# Recognition of a DeoR/GntR family regulator by a nanobody

The starting nanobody lay with its CDR3 loop along the strands of its target, a DeoR/GntR family transcriptional regulator from Gammaproteobacteria. Backbone hydrogen bonds aligned the loop, while framework residues rested against the target's helices. All structures and binding effects here were computed, not measured, and may be mistaken.

Target: MSLTELTGNPRHDQLLMLIAERGYMNIDELANLLDVSTQTVRRDIRKLSEQGLITRHHGGAGRGFQRR

Starting nanobody: QVQLVESGGGMVQPGGSLRLSCAASGMTLEEIGTSWVRRAPGKGPEWVSTIPRSSGSISYADSVKGRFTISRDNAKNTLYLQMNSLKPEDTALYYCATLELSSDVLGFHWGQGTQVTVSS

The predicted pose of the binder on its target:
């Protein structure tokens, strides 16, 4: 099932689906798979954060994501 | 250690209600936007609802608007999903999840999920 109805943007839907399937991905992997620049991925993340879908972790340290 | 534990699922008839809970440890839900995401058998993930970390707007998928209500009890560090007027298409494994960007890695924290089955 697509997330498009929640984001209104097919690329944002694809980004969220990739992470939901894999558990986590770095920005370079996302950019490569989505065939866009890393700047575009960062812009997408900013927009999703503004919508309340992404939280930026204070302090920068990862919390131990797990791959599926 | 971040841990999310979902509970409250079960089997109900169409038109019934359930309340799901998500107990969090190793994180403060008030400080982190949290979502309910569901995965029906043989299907990909479907985002259901988000409650943002601030006083921002709560969001719902169109398929659940008017039937589901997300809430957070900050004192208990617990997220809830009240599900009313349940339909067979709501059958799924429900996860509470945080989507976090840390050191250029974007990922989900989620639990094992709680099963909701709506059938007559």
């Amino acid at each position: 099932m697509s997330l498009t109805e929640l984001t209104g943007n097919p690329r944002h839907d694809q980004l969220l689906m990739l992470i939901a399937e894999r558990g986590y991905m770095n920005i370079d992997e996302l950019a490569n798979l989505l065939d866009v620049s890393t700047q575009t991925v960062r812009r997408d993340i900013r927009k999703l954060s503004e919508q309340g879908l992404i939280t930026r972790h204070h302090g920068g340290a990862g919390r131990g994501f797990q791959r599926r | 250690q971040v841990q999310l534990v979902e509970s409250g699922g079960g089997m109900v008839q169409p038109g019934g209600s359930l309340r799901l809970s998500c107990a969090a440890s190793g994180m403060t839900l008030e400080e982190i936007g949290t979502s309910w995401v569901r995965r029906a058998p043989g299907k990909g993930p479907e985002w259901v609802s988000t409650i943002p970390r601030s006083s921002g707007s709560i969001s719902y998928a169109d398929s659940v608007k008017g039937r589901f209500t997300i809430s957070r009890d900050n004192a208990k560090n617990t997220l809830y999903l009240q599900m009313n007027s349940l339909k067979p298409e709501d059958t799924a494994l429900y996860y509470c999840a945080t989507l976090e960007l840390s050191s250029d890695v974007l990922g989900f924290h989620w639990g094992q999920g709680t099963q909701v089955t709506v059938s007559s």

Numbering runs sequentially along each chain, without an antibody scheme. Every edit was to the binder, and each mutant was compared with the baseline, the best design up to that point.

## L to I at 106, H to F at 109

The binder's L106 lay among target I19, L30, I45 and I54, and its H109 against target R63 and F65. With isoleucine and phenylalanine in their places, the mutant ranked worse. No reliable pose emerged. Isoleucine's earlier branch may have suited the hydrophobic pocket poorly, but either edit could be responsible.

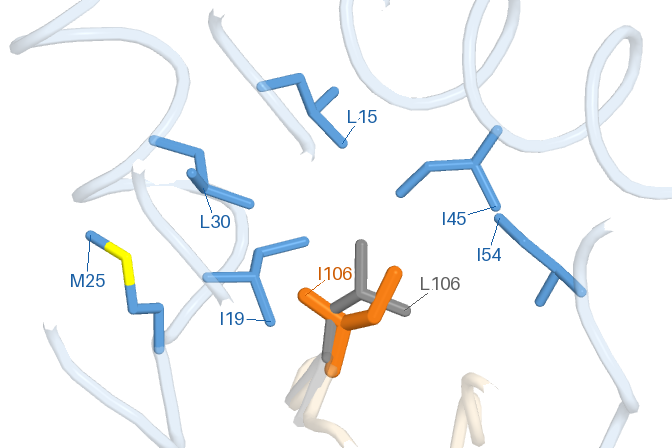
L to I at position 106, with the old side chain gray, the new one orange, and target residues including I19, L30, I45 and I54 blue. Dashes in these pictures mark polar contacts in a single prediction; the text follows the consensus of the predictions, so the two can differ.

## M to F at 27, F to E at 108

Binder M27 had no consistent partner, whereas F108 covered target I19 and A20. This pair of edits brought a large predicted loss, and the complex could not be placed with confidence. Putting a carboxylate on a nonpolar patch was the likelier cause.

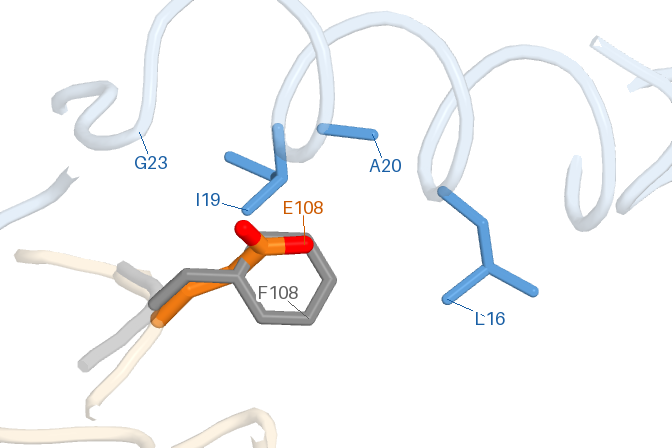
F to E at position 108, near target L16, I19, A20 and G23.

## S to Y at 102

The serine hydrogen-bonded to the backbone of target G62. Tyrosine was predicted to strengthen binding and entered the baseline. It spread across target H57, A61, G62 and F65, probably gaining more from the surface it covered than the serine's bond had supplied.

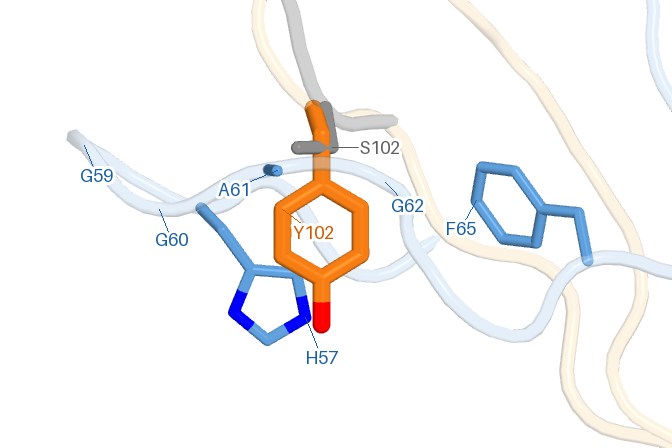
S to Y at position 102, beside target H57, A61, G62 and F65.

## Y to Q at 102

Exchanging that tyrosine, with its hold on target H57 and the adjoining loop, for glutamine left the ranking about level, so tyrosine stayed. Glutamine still reached target H57, G62 and F65 and bonded to the R63 backbone. Reach apparently mattered more than aromaticity.

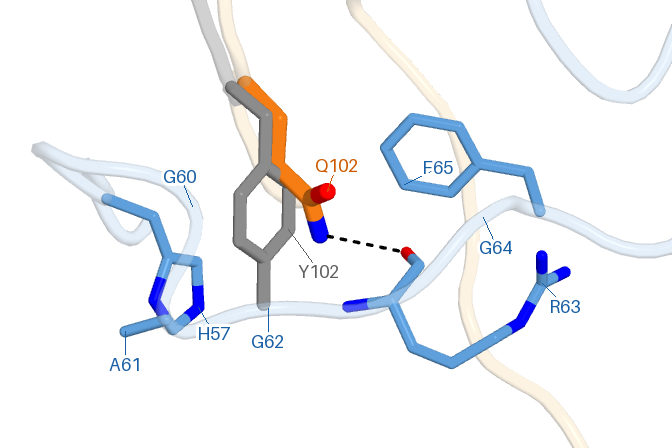
Y to Q at position 102, with target H57, G62, R63 and F65.

## S to M at 35, S to L at 57

Binder S35 grazed target L53, and binder S57 made no lasting contact. The double mutant ranked better and became the baseline. Methionine still only brushed the target and leucine found no steady partner, so the contacts did not explain the gain.

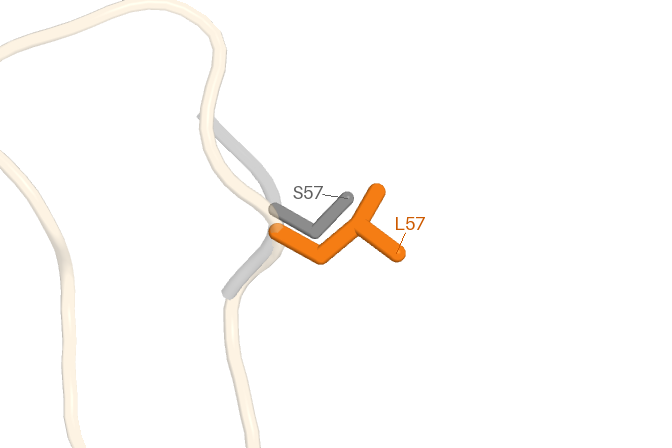
S to L at position 57, with no target residue near enough to draw.

## I to V at 32

This CDR1 isoleucine leaned on target T55. Shortening it to valine was computed to be roughly neutral, and the edit was not kept. Valine preserved the contact, suggesting that the extra carbon contributed little.

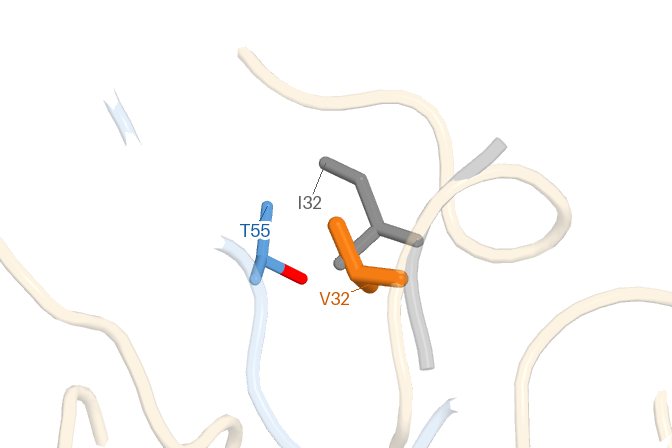
I to V at position 32, next to target T55.

## L to R at 99

The leucine nestled against target I19 and I54 while its backbone paired with target T55. Arginine made the nanobody far less likely to bind, by the model, and left its placement uncertain. A long, charged side chain probably could not shed its water for such nonpolar neighbours.

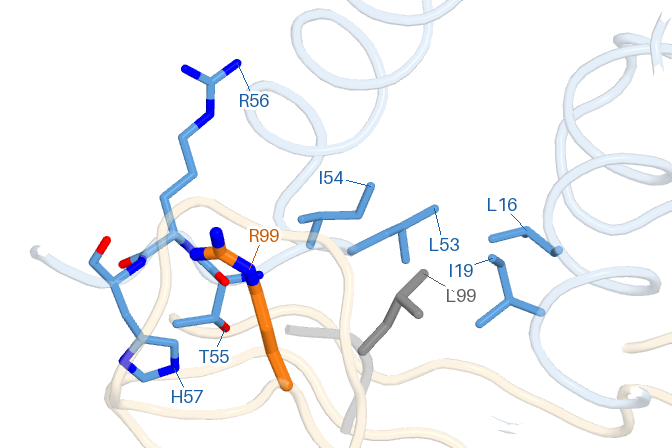
L to R at position 99, overlaid on the baseline pose near target I19, I54 and T55.

## Y to S at 102, D to G at 104

Binder Y102 covered the target's H57 and F65, and binder D104 formed a salt bridge with target R42. Trimming both was computed to be unfavorable. Serine scarcely reached H57, while glycine kept a backbone bond to target I27 but lost the bridge. Undoing the earlier tyrosine gain might alone account for the result.

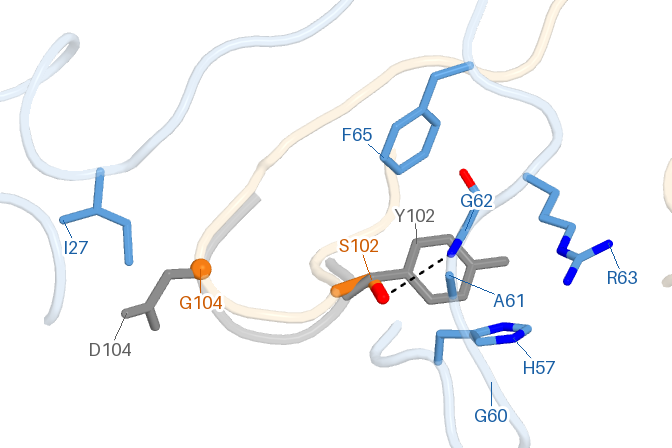
Y to S at position 102 and D to G at position 104, with target I27, H57 and F65.

## D to N at 104, F to D at 108

These edits neutralized the partner of target R42 and put an acid in place of the ring over target I19 and A20. The mutant ranked far worse and gave no dependable pose. As with glutamate earlier, charge at position 108 was the probable culprit, though neither acid was tested alone.

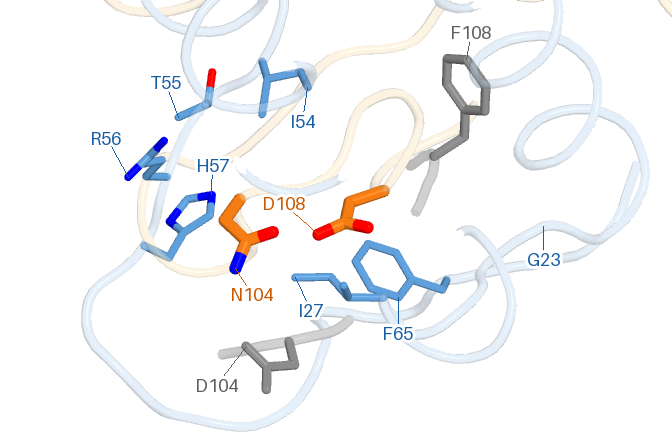
D to N at position 104 and F to D at position 108, overlaid on the baseline pose with target G23, I27 and F65.

## F to L at 108

The same phenylalanine over target I19 and A20 next became leucine, for a predicted gain that was carried forward. Leucine retained both contacts and the backbone bond to target G23, and binder W110 added a hydrogen bond to target R68. A smaller nonpolar group may have fitted this helical surface more comfortably.

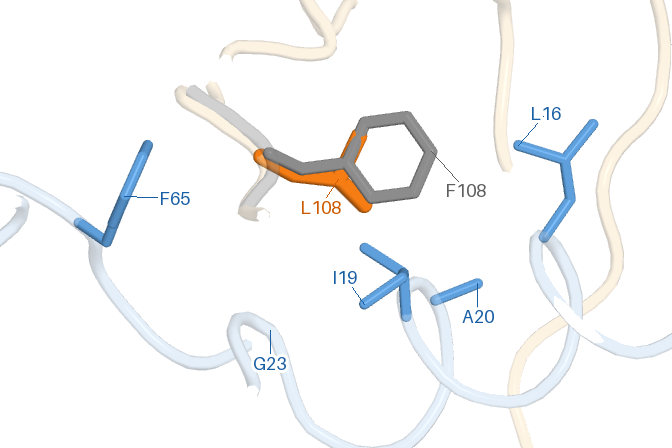
F to L at position 108, against target I19, A20 and G23.

## R to E at 53, G to A at 107

Binder R53 bonded to the backbones of target S49 and G52, while G107 in CDR3 skimmed target I19, G23, Y24 and F65. Together the edits were computed to be favorable, and both joined the baseline. Glutamate only grazed target T55, but alanine met target F65, and binder P45 gained contact with target L16 and M17. The added methyl or a small shift in seating may have helped; the two edits' effects could not be separated.

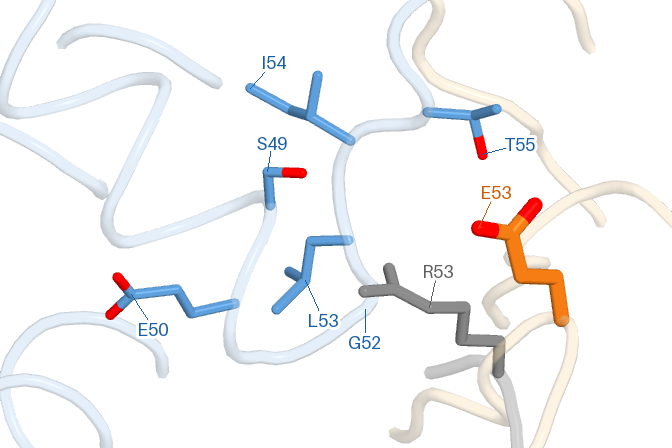
R to E at position 53, near target S49, G52 and T55.

## G to R at 26, L to V at 99

The glycine's backbone bonded to target R63, and the leucine spanned target I19 and I54. Replacing both was predicted to weaken binding greatly. Arginine lost the bond and sat near the like-charged R63, while valine held I54 but fell short of I19. The lost packing would fit the earlier sensitivity of position 99, although both edits may have contributed.

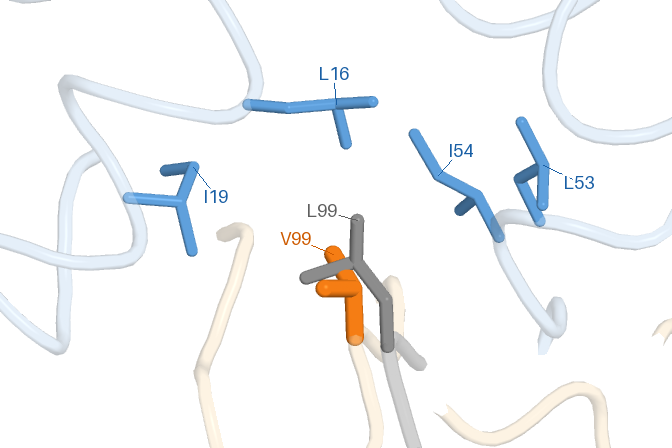
L to V at position 99, among target L16, I19, L53 and I54.

## P to L at 52

This CDR2 proline rested on target G52. With leucine there, the design ranked far worse. The new side chain met target L53 instead, and binder W47 and T50 lost contacts with target L53 and G52, respectively. Its bulk probably disturbed a closely fitted patch.

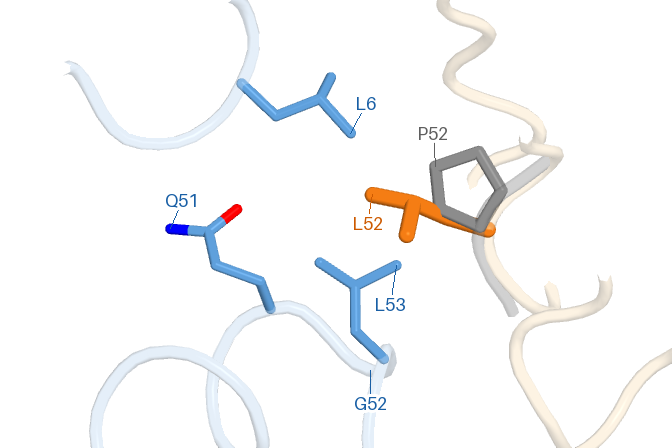
P to L at position 52, with the earlier binder overlaid on the new pose near target G52 and L53.

## T to G at 50, P to A at 52

Both original residues touched target G52, and the threonine also met target L53. Shrinking them made little predicted difference, and the baseline stood. Alanine stayed on G52, and although glycine hardly reached L53, binder M35 now did, perhaps compensating. Position 52 seemed to need compactness more than the proline ring itself.

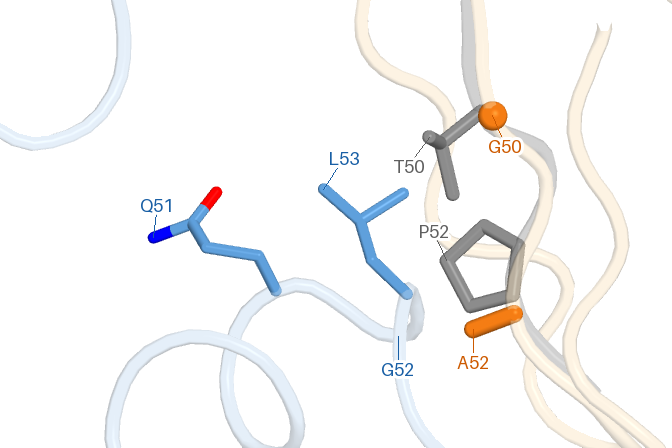
T to G at position 50 and P to A at position 52, beside target Q51, G52 and L53.

## E to D at 53, H to A at 109

Binder E53 lightly touched target T55, and binder H109 lay against target R63. The combination was computed to be strongly unfavorable. Aspartate gained packing and a backbone bond with target G52, while alanine met target F65 in place of R63. Losing the histidine contact may have been costly, but binder P45 also left target L16 and M17, and the cause remained unresolved.

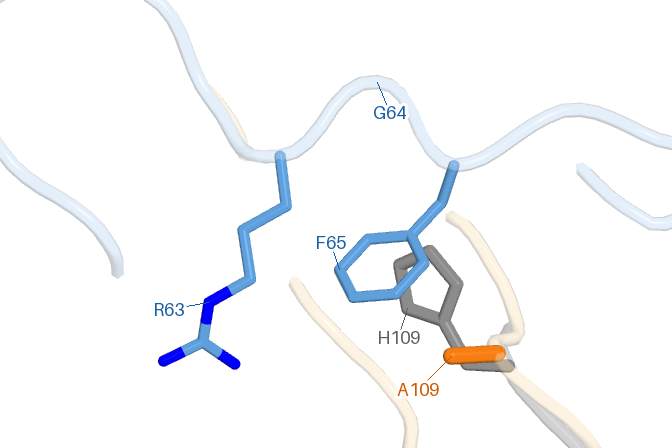
H to A at position 109, with target R63, G64 and F65.

## G to Y at 26, D to N at 104

The glycine supplied a backbone bond to target R63, and the aspartate a salt bridge to target R42. The mutant ranked about the same and was not adopted. Both interactions disappeared, though asparagine preserved the backbone pairing with target I27. The bridge thus looked dispensable, further implicating position 108 in the earlier mutant that carried this asparagine.

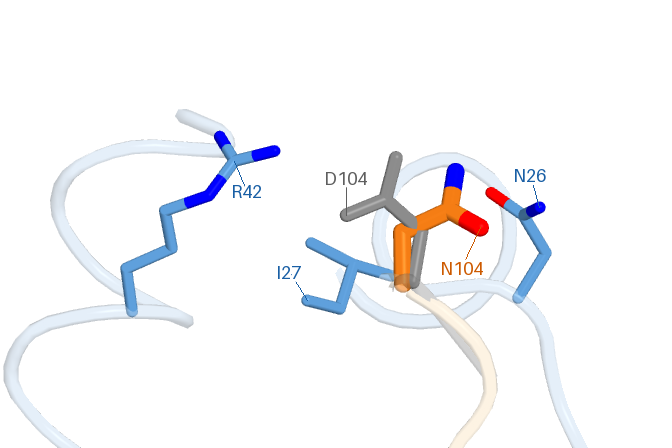
D to N at position 104, near target N26, I27 and R42.

## G to N at 33, L to E at 101

Binder G33 bonded through its backbone to target T55, and binder L101 lay against target I45 and R56. A large predicted loss followed these edits. Yet glutamate kept those contacts and added a salt bridge to R56, while asparagine gained a bond to the target's I54 backbone. The contacts did not explain the loss, though the cost of burying polar groups might.

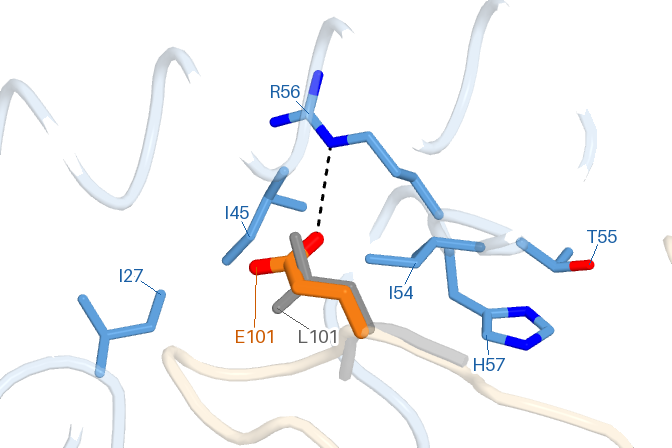
L to E at position 101, among target I45, T55, R56 and H57.

## E to S at 100

The glutamate lay against target H57, hydrogen-bonded to it, and formed a salt bridge with target R63. The serine mutant was less likely to bind, by the model. It kept a bond to H57 but lost the packing and the bridge, suggesting that length, charge or both were useful here.

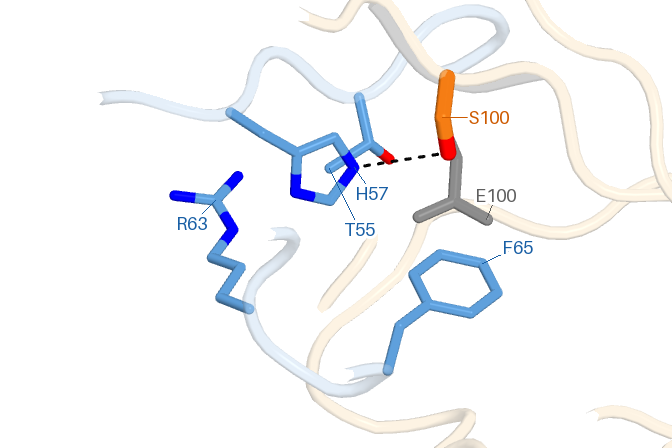
E to S at position 100, with target H57, R63 and F65.

## The resulting design

The best design carried S to M at position 35, R to E at 53, S to L at 57, S to Y at 102, G to A at 107 and F to L at 108. It ranked far better than the start, with a confidently predicted interface.

Final nanobody: QVQLVESGGGMVQPGGSLRLSCAASGMTLEEIGTMWVRRAPGKGPEWVSTIPESSGLISYADSVKGRFTISRDNAKNTLYLQMNSLKPEDTALYYCATLELYSDVLALHWGQGTQVTVSS

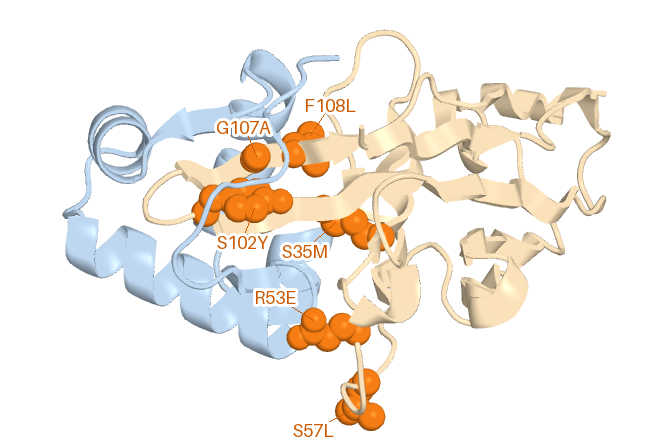
The whole final complex, with the target pale blue, the binder pale orange, and side chains that differ from the start as orange spheres.

## What this target wants from a binder

The predictions favored a CDR3 that paired its backbone with target G23, M25, I27, T55 and H57 while laying leucines on the neighbouring hydrophobic surface. The evidence was clearest at binder position 99, against target I19 and I54, and at 108, where leucine outranked phenylalanine. Keeping leucine at 101 and 106 was supported only by paired edits.

Around target H57, R63 and F65, the model preferred glutamate to serine at binder position 100, and a side chain with reach, tyrosine or glutamine, at 102. Histidine at 109 and alanine at 107 were favored less certainly, as were the residues adopted at 35, 53 and 57. Beside target G52, binder position 52 did best with a compact residue, whereas the charge at 104 appeared optional.

The predictions argued against bulk at binder position 52, charge at 99 and probably at 101 and 108, and possibly a shorter side chain at 99. New polar contacts did not ensure a predicted gain when they came at the expense of a nonpolar side chain.